Designing a nanobody against a bacterial surface layer protein

How can one binder suit a surface that mixes aromatic rings, exposed backbone and charged side chains? Rings favor nonpolar cover, backbone needs well-placed hydrogen bonds, and charges are costly to take out of water without a partner. The site studied here, on a bacterial Surface layer protein A domain-containing protein, poses all three problems.

The target sequence is: MKHRFLVTAMASIMLLGGTGAVSAVTAQPVQAISKHSWHWHEVKTTKDVKVYKLRYPLYKAPKFSFWLAKGSYVDVRYFGNNHYYEVRGDLGRGTHIVKGSSTRWFRNA

The starting binder, a nanobody (VHH), is: QVQLQESGGGLVQPGGSLRLSCAASGFDIEDYNMYWVRQAPEKGLEWVSTINPSGSNTYYKDSVKGRFTVSRDNAKNTLYLQMNSLKPEDAAQYYCARNPFSYRNRSYRGQGTQVTVSS

Backbone model:
Amino acid sequence: MKHRFLVTAMASIMLLGGTGAVSAVTAQPVQAISKHSWHWHEVKTTKDVKVYKLRYPLYKAPKFSFWLAKGSYVDVRYFGNNHYYEVRGDLGRGTHIVKGSSTRWFRNA
Amino acid sequence: QVQLQESGGGLVQPGGSLRLSCAASGFDIEDYNMYWVRQAPEKGLEWVSTINPSGSNTYYKDSVKGRFTVSRDNAKNTLYLQMNSLKPEDAAQYYCARNPFSYRNRSYRGQGTQVTVSS
Repeated sequence: MKHRFLVTAMASIMLLGGTGAVSAVTAQPVQAISKHSWHWHEVKTTKDVKVYKLRYPLYKAPKFSFWLAKGSYVDVRYFGNNHYYEVRGDLGRGTHIVKGSSTRWFRNA
Repeated sequence: QVQLQESGGGLVQPGGSLRLSCAASGFDIEDYNMYWVRQAPEKGLEWVSTINPSGSNTYYKDSVKGRFTVSRDNAKNTLYLQMNSLKPEDAAQYYCARNPFSYRNRSYRGQGTQVTVSS
């Protein structure tokens, strides 16, 4: 499949983690998922990017973890209040992020 | 099918050297970034090095900079890690990979090769 905008319509149930956020529980329309979606979505990197690991308490600066090279496939989700993307992975414990709000380091896959 | 096979591990004394190889089949490494990662007992998977398709850009974990050198021979479809000045902290199972994460079970890592450093 070469189409970037193929959206698999499926009912999504997002757990409310005590914040009161409500996600759609019905199938999404045939629209490309936003680069700033807070739902996990697959991307392909278009630049080499640094990945950081969050430290706790969260006022501590994140610690550099590794370089993710251009052309890598990963899942991301964006946190607008914190201005970072979370990257899904298993390189050690903890939460891995790419800092900032830029959408220019990846394309939706 | 995609396969990666690591070799060249072994037992060395502190300060010693090893050269790891990673033979790829089922795909051409010249089209892919490649990664070295490692796992020590009871530890999570740890990133070691990244190399781009041409080999022109390389990146290293801080604790191995100056001691480890990643390289590739695209004509032989093989990735290398030259490890010098080995320390006990470097002891681990070493893997090469096309993706450093366990991403949707498509990371394409080999079985790994064991590096043991003991005095």

All structures and all shifts in binding are computed predictions, and none has been checked by measurement. Numbering runs sequentially along each chain and follows no antibody scheme.

At the start, the binder's framework residues W47 and L45 cover nonpolar target side chains. In its first two binding loops, CDR1 and CDR2, N33, Y35 and T50 hydrogen-bond to target backbone, and Y59 meets target D48 and W67. Its third loop, CDR3, reaches both nonpolar and acidic residues. Each trial makes several changes to the running best, initially this starting binder.

1. What happens when CDR3 takes F to K at position 101, S to I at 102, Y to R at 103 and R to G at 104? The variant ranks lower and is set aside. In the starting binder, F101 rests against target F66, V74, V87, G89 and L91, and Y103 lies against target D75. Losing that packing may be costly, but the variant has no reliable pose to show what replaces it.

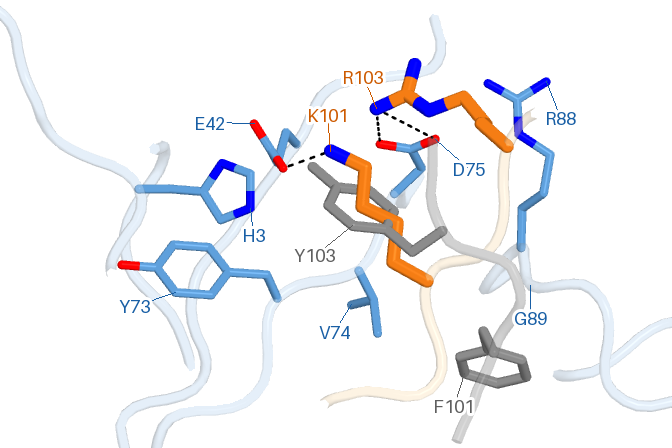
F to K at position 101 and Y to R at 103, with old side chains gray, new ones orange and target residues, including E42, V74 and D75, blue. In every panel, a dashed line is a polar contact in that particular model; the text follows the consensus of the predictions, so the two can differ.

2. How does the binder fare with Y to W at position 35, N to Y at 99, P to Y at 100 and S to Y at 102? It ranks far lower. Binder Y35 originally hydrogen-bonds to target S72 and the backbone of A69, while binder N99 bonds to the backbone of target Y73. The new contacts are uncertain, though four larger side chains could plausibly crowd this close approach.

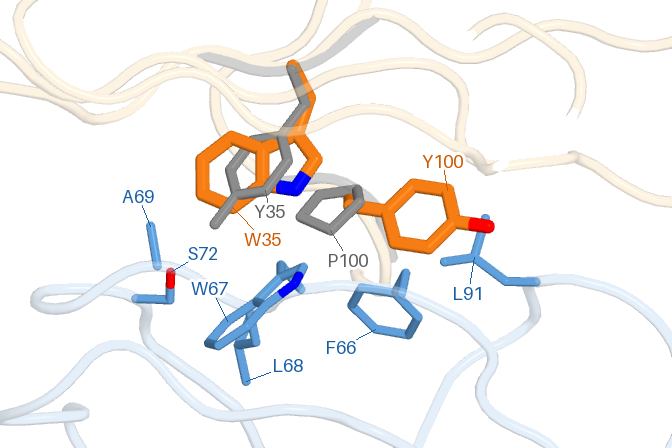
Y to W at position 35 and P to Y at 100, overlaid on the earlier pose near target F66, A69, S72 and L91.

3. What comes of N to S at position 33 and Y to R at 103? The rank is about the same, so the starting design stays. Binder S33 keeps the hydrogen bond to the backbone of target K70 but gives up packing on A69, suggesting that a small polar group suffices. Binder R103 trades contact with target D75 for packing against R88, whose like charge may offset any benefit.

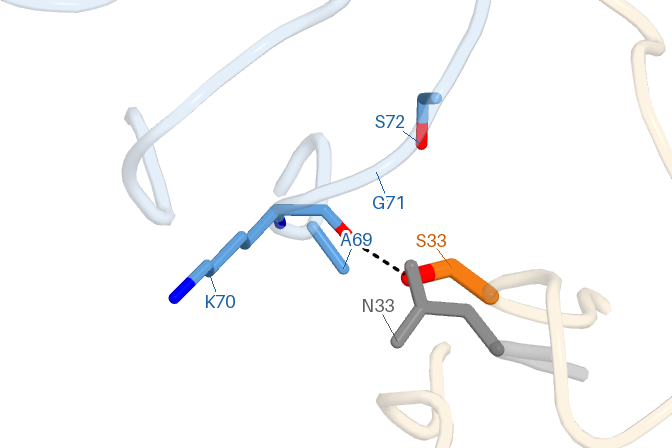
N to S at position 33, beside target A69, K70, G71 and S72.

4. Where do Y to L at position 59 and R to Y at 104 leave the design? They are predicted to destabilize the complex and are dropped. Binder Y59 lies against target W67 and D48 and hydrogen-bonds to the latter, whereas binder R104 only grazes the target. Leucine has neither ring nor hydroxyl, a likely cost, although the variant cannot be placed with confidence.

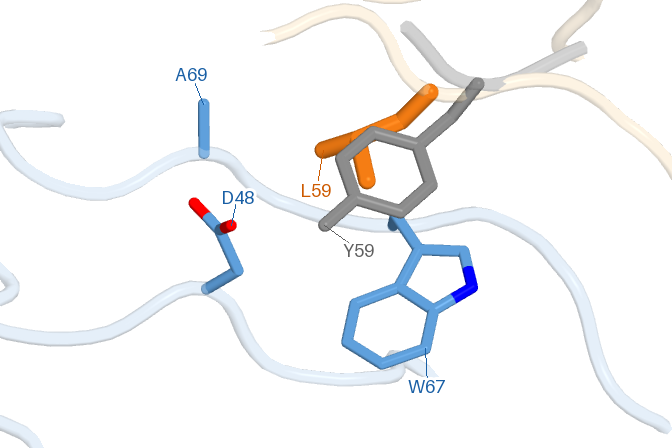
Y to L at position 59, with target D48, W67 and A69.

5. What follows from N to E at position 33, Y to T at 35, T to L at 50 and F to M at 101? The design ranks far lower. The first three positions all originally hydrogen-bond to target backbone, at K70, A69 and W67 respectively. Such bonds demand the right reach, so disturbing them together may explain the fall, but no dependable structure confirms this.

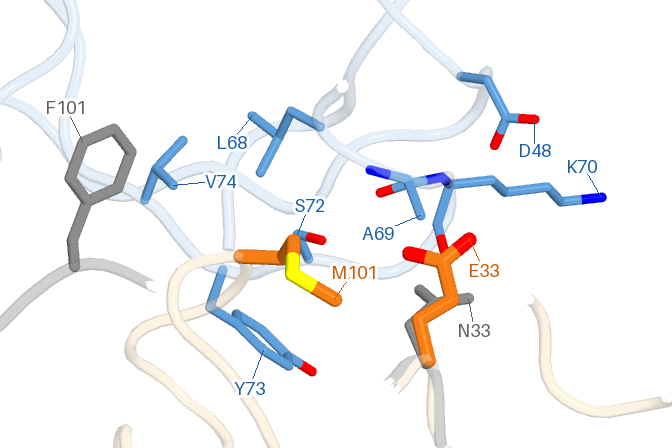
F to M at position 101 and N to E at 33, overlaid on the earlier pose near target A69, K70 and V74.

6. What is the effect of N to G at position 99 with F to K at 101? The pair is predicted to destabilize the complex. It removes the side chain that bonds to the backbone of target Y73 and the ring that covers target F66 and L91. Where the lysine settles is unresolved, and in this version of the loop it apparently fails to repay those losses.

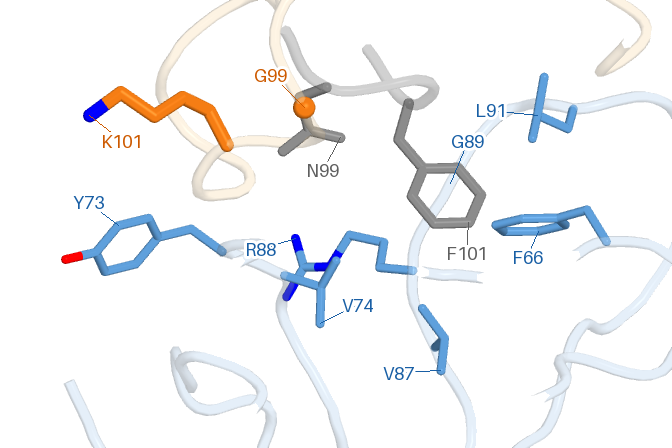
F to K at position 101 and N to G at 99, overlaid on the earlier pose with target F66, Y73, V74 and L91.

7. How about N to Q at position 33, Y to E at 59, P to Y at 100 and Y to L at 103? This variant ranks lower, leaving the start as the running best. With no trustworthy pose, the cause is conjecture. Glutamate would put a negative charge where binder Y59 bonds to acidic target D48, and tyrosine may not fit where binder P100 skims target D90 and L91.

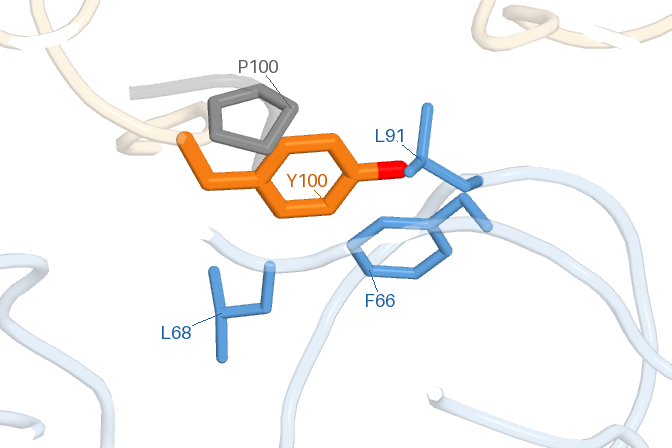
P to Y at position 100, overlaid on the earlier pose beside target F66, L68 and L91.

8. What do D to T at position 28, N to S at 33, N to R at 57 and Y to R at 103 do together? They are predicted to stabilize the complex, and all four enter the running best. Binder N57 hardly reaches target D48, but the longer, positive R57 packs against it and forms a salt bridge. Binder S33 and R103 behave as in trial 3, where they make little difference, and T28 has no lasting contact. The bridge is thus the likeliest cause, though it is not tested alone.

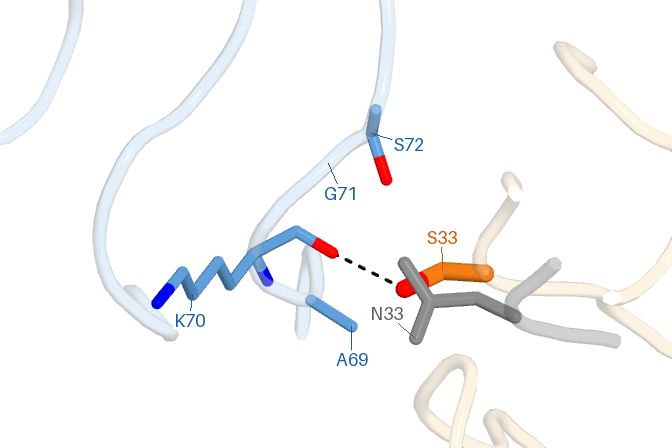
N to S at position 33, shown with target A69, K70, G71 and S72.

9. Does the rank move with I to F at position 29, P to I at 53, S to G at 102 and R to Y at 103? It stays about level, and the changes are not kept. Binder positions 29, 53 and 102 touch the target lightly or not at all, before and after. Restoring binder Y103 removes both the packing and the like-charge approach to target R88, effects that may cancel.

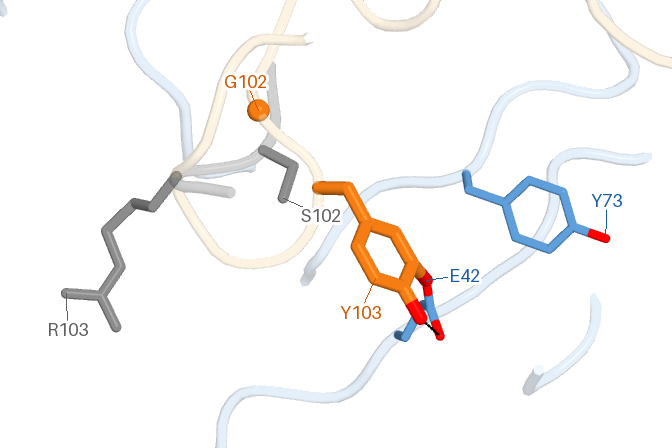
R to Y at position 103 and S to G at 102, with the old binder overlaid on the new pose near target E42 and Y73.

10. What results from P to R at position 53, N to G at 99, R to G at 104 and R to L at 106? The variant ranks lower and is discarded. In the running best, N99 packs on target Y73 and bonds to its backbone, and R104 forms a salt bridge with target E42. None of the four new residues holds a steady contact, so these losses seem to go largely uncompensated.

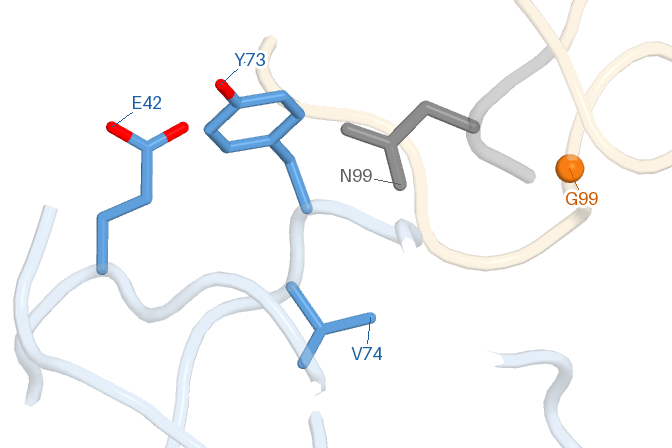
N to G at position 99, near target E42, Y73 and V74.

11. What if the changes are P to K at position 53 and R to G at 104? The design ranks higher and becomes the running best. Neither new residue keeps in touch with the target, and the bridge from binder R104 to target E42 disappears. However, binder R106 now pairs with that glutamate and gains a hydrogen bond to target Y73. Glycine may let CDR3 rearrange, although the two changes are not separated.

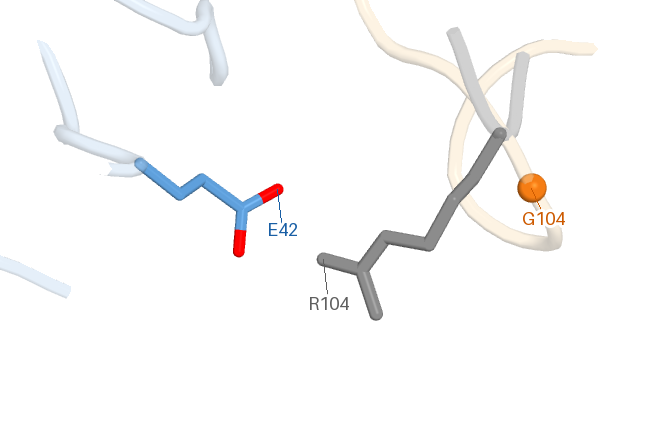
R to G at position 104, beside target E42.

12. How does the complex respond to E to S at position 30, S to G at 33, S to I at 102 and R to E at 106? It is predicted to be destabilized, so the running best stands. Binder G33 loses the bond to the backbone of target K70, and binder I102 exchanges contacts with target E42 and Y73 for packing on D90. Binder E106 puts a like charge by target E42 in place of a salt bridge, and the bridge from binder R57 also goes. Poorer charge pairing is a plausible cause.

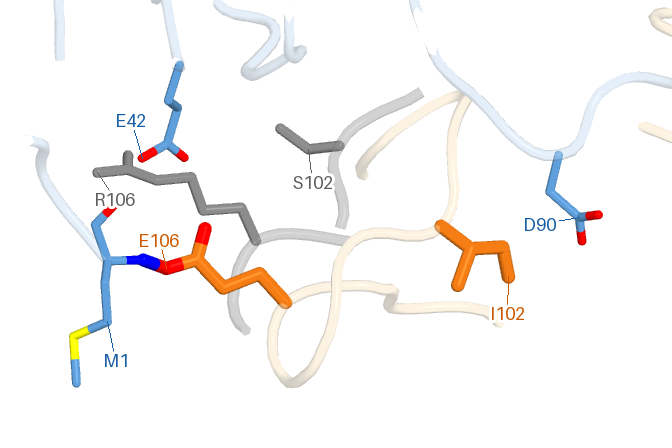
S to I at position 102 and R to E at 106, with the old binder overlaid on the new pose near target E42 and D90.

13. What happens with S to D at position 33, T to Y at 50, Y to S at 59 and P to I at 100? The variant ranks far lower. Binder D33 brings negative charge near target D48. Binder Y50 bonds to that aspartate instead of the backbone of target W67, while binder S59 loses the tyrosine's hold on both. The framework's W47 also leaves target F64 and W67, suggesting that the aromatic patch is less well covered despite some new contacts.

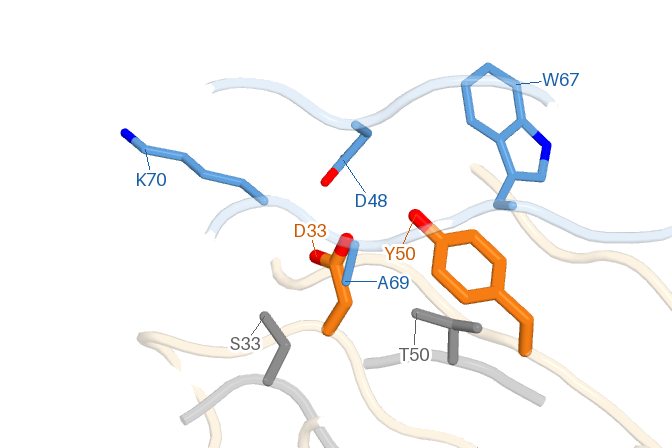
T to Y at position 50 and S to D at 33, with target D48, W67, A69 and K70.

14. Where does N to G at position 99 with R to P at 106 rank? It falls far below the running best. Both original side chains contact target Y73, and binder R106 also bridges to target E42. Neither glycine nor proline can supply those side-chain bonds, and proline may constrain the loop, but the variant's pose is too uncertain to tell.

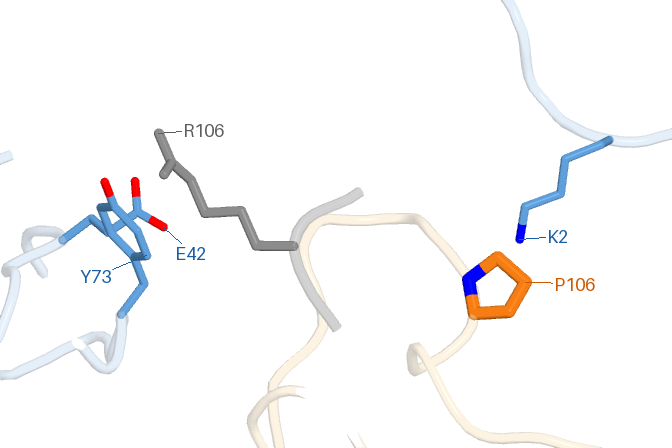
R to P at position 106, overlaid on the earlier pose near target K2, E42 and Y73.

15. What about K to R at position 53, N to G at 99, S to I at 102 and R to F at 106? These are predicted to destabilize the complex greatly and are not kept. Binder K53 has no steady partner, but N99, S102 and R106 together hold target E42 and Y73. No reliable pose emerges. A reasonable inference is that these polar bonds vanish with nothing to take their place.

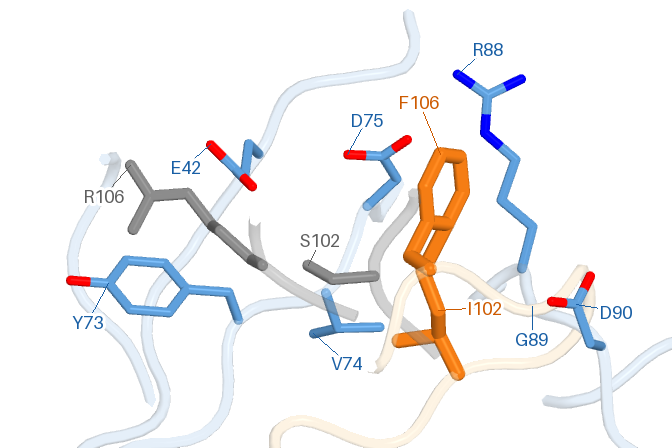
S to I at position 102 and R to F at 106, overlaid on the earlier pose with target E42, Y73, D75 and D90.

16. What comes of N to S at position 52, N to G at 99, F to K at 101 and S to I at 102? The design ranks higher, and all four changes are kept. Where binder F101 lay against target F66 and L91, K101 forms salt bridges with target E42 and D75 and packs on V74. Binder P100 gains packing on target L68 and V74. Binder S52, G99 and I102 make no steady contact, and R106 releases target E42 and Y73. Lysine seems to take over the charge pairing, yet it also appears in the lower-ranked trials 1 and 6, so any benefit probably depends on the surrounding residues.

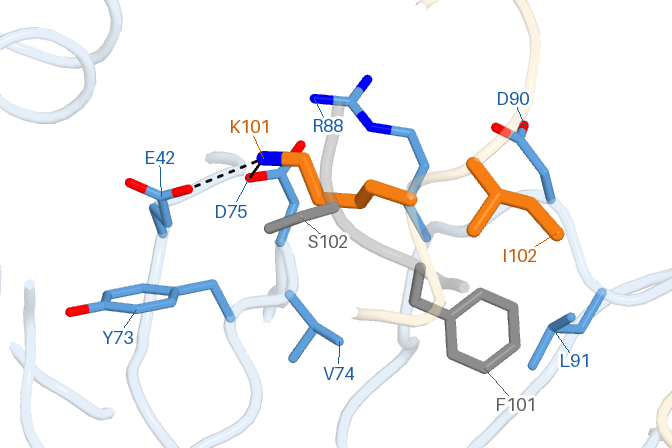
F to K at position 101 and S to I at 102, among target E42, Y73, V74, D75 and L91.

The overall best is the design from trial 16, which ranks far higher than the start and has a moderately confident predicted interface. It carries T28, S33, S52, K53, R57, G99, K101, I102, R103 and G104 in place of the original residues.

Its sequence is: QVQLQESGGGLVQPGGSLRLSCAASGFTIEDYSMYWVRQAPEKGLEWVSTISKSGSRTYYKDSVKGRFTVSRDNAKNTLYLQMNSLKPEDAAQYYCARGPKIRGNRSYRGQGTQVTVSS

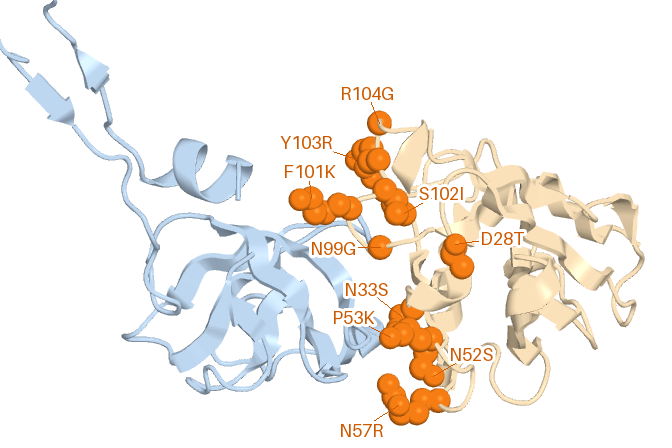
The whole final complex, with the target pale blue, the binder pale orange and side chains that differ from the start as orange spheres.

What does this target want from a binder? The predictions favor keeping aromatic cover, with binder W47 over target F64, F66 and W67, and binder Y59 against target W67 and D48. Binder V37 and P100 add compact nonpolar contacts around target L91. Along the target backbone from W67 to K70, they favor hydrogen-bonding side chains of suitable reach: serine or asparagine at binder position 33, tyrosine at 35 and threonine at 50.

They also favor long, positive side chains facing the target's acids, with binder R57 at target D48 and binder K101 at target E42 and D75. Every running best gives target E42 a positive partner, whether from binder position 106, 104 or 101. Lysine at 101 and glycine at 99 are favored only in the final combination, which includes I102 and G104.

The predictions disfavor combinations that put acids near target D48 or E42, add bulk at binder positions 35, 50 and 100, or strip polar contacts from CDR3 without replacing them. Because every trial combines changes, each of these preferences is an inference about a residue in its setting.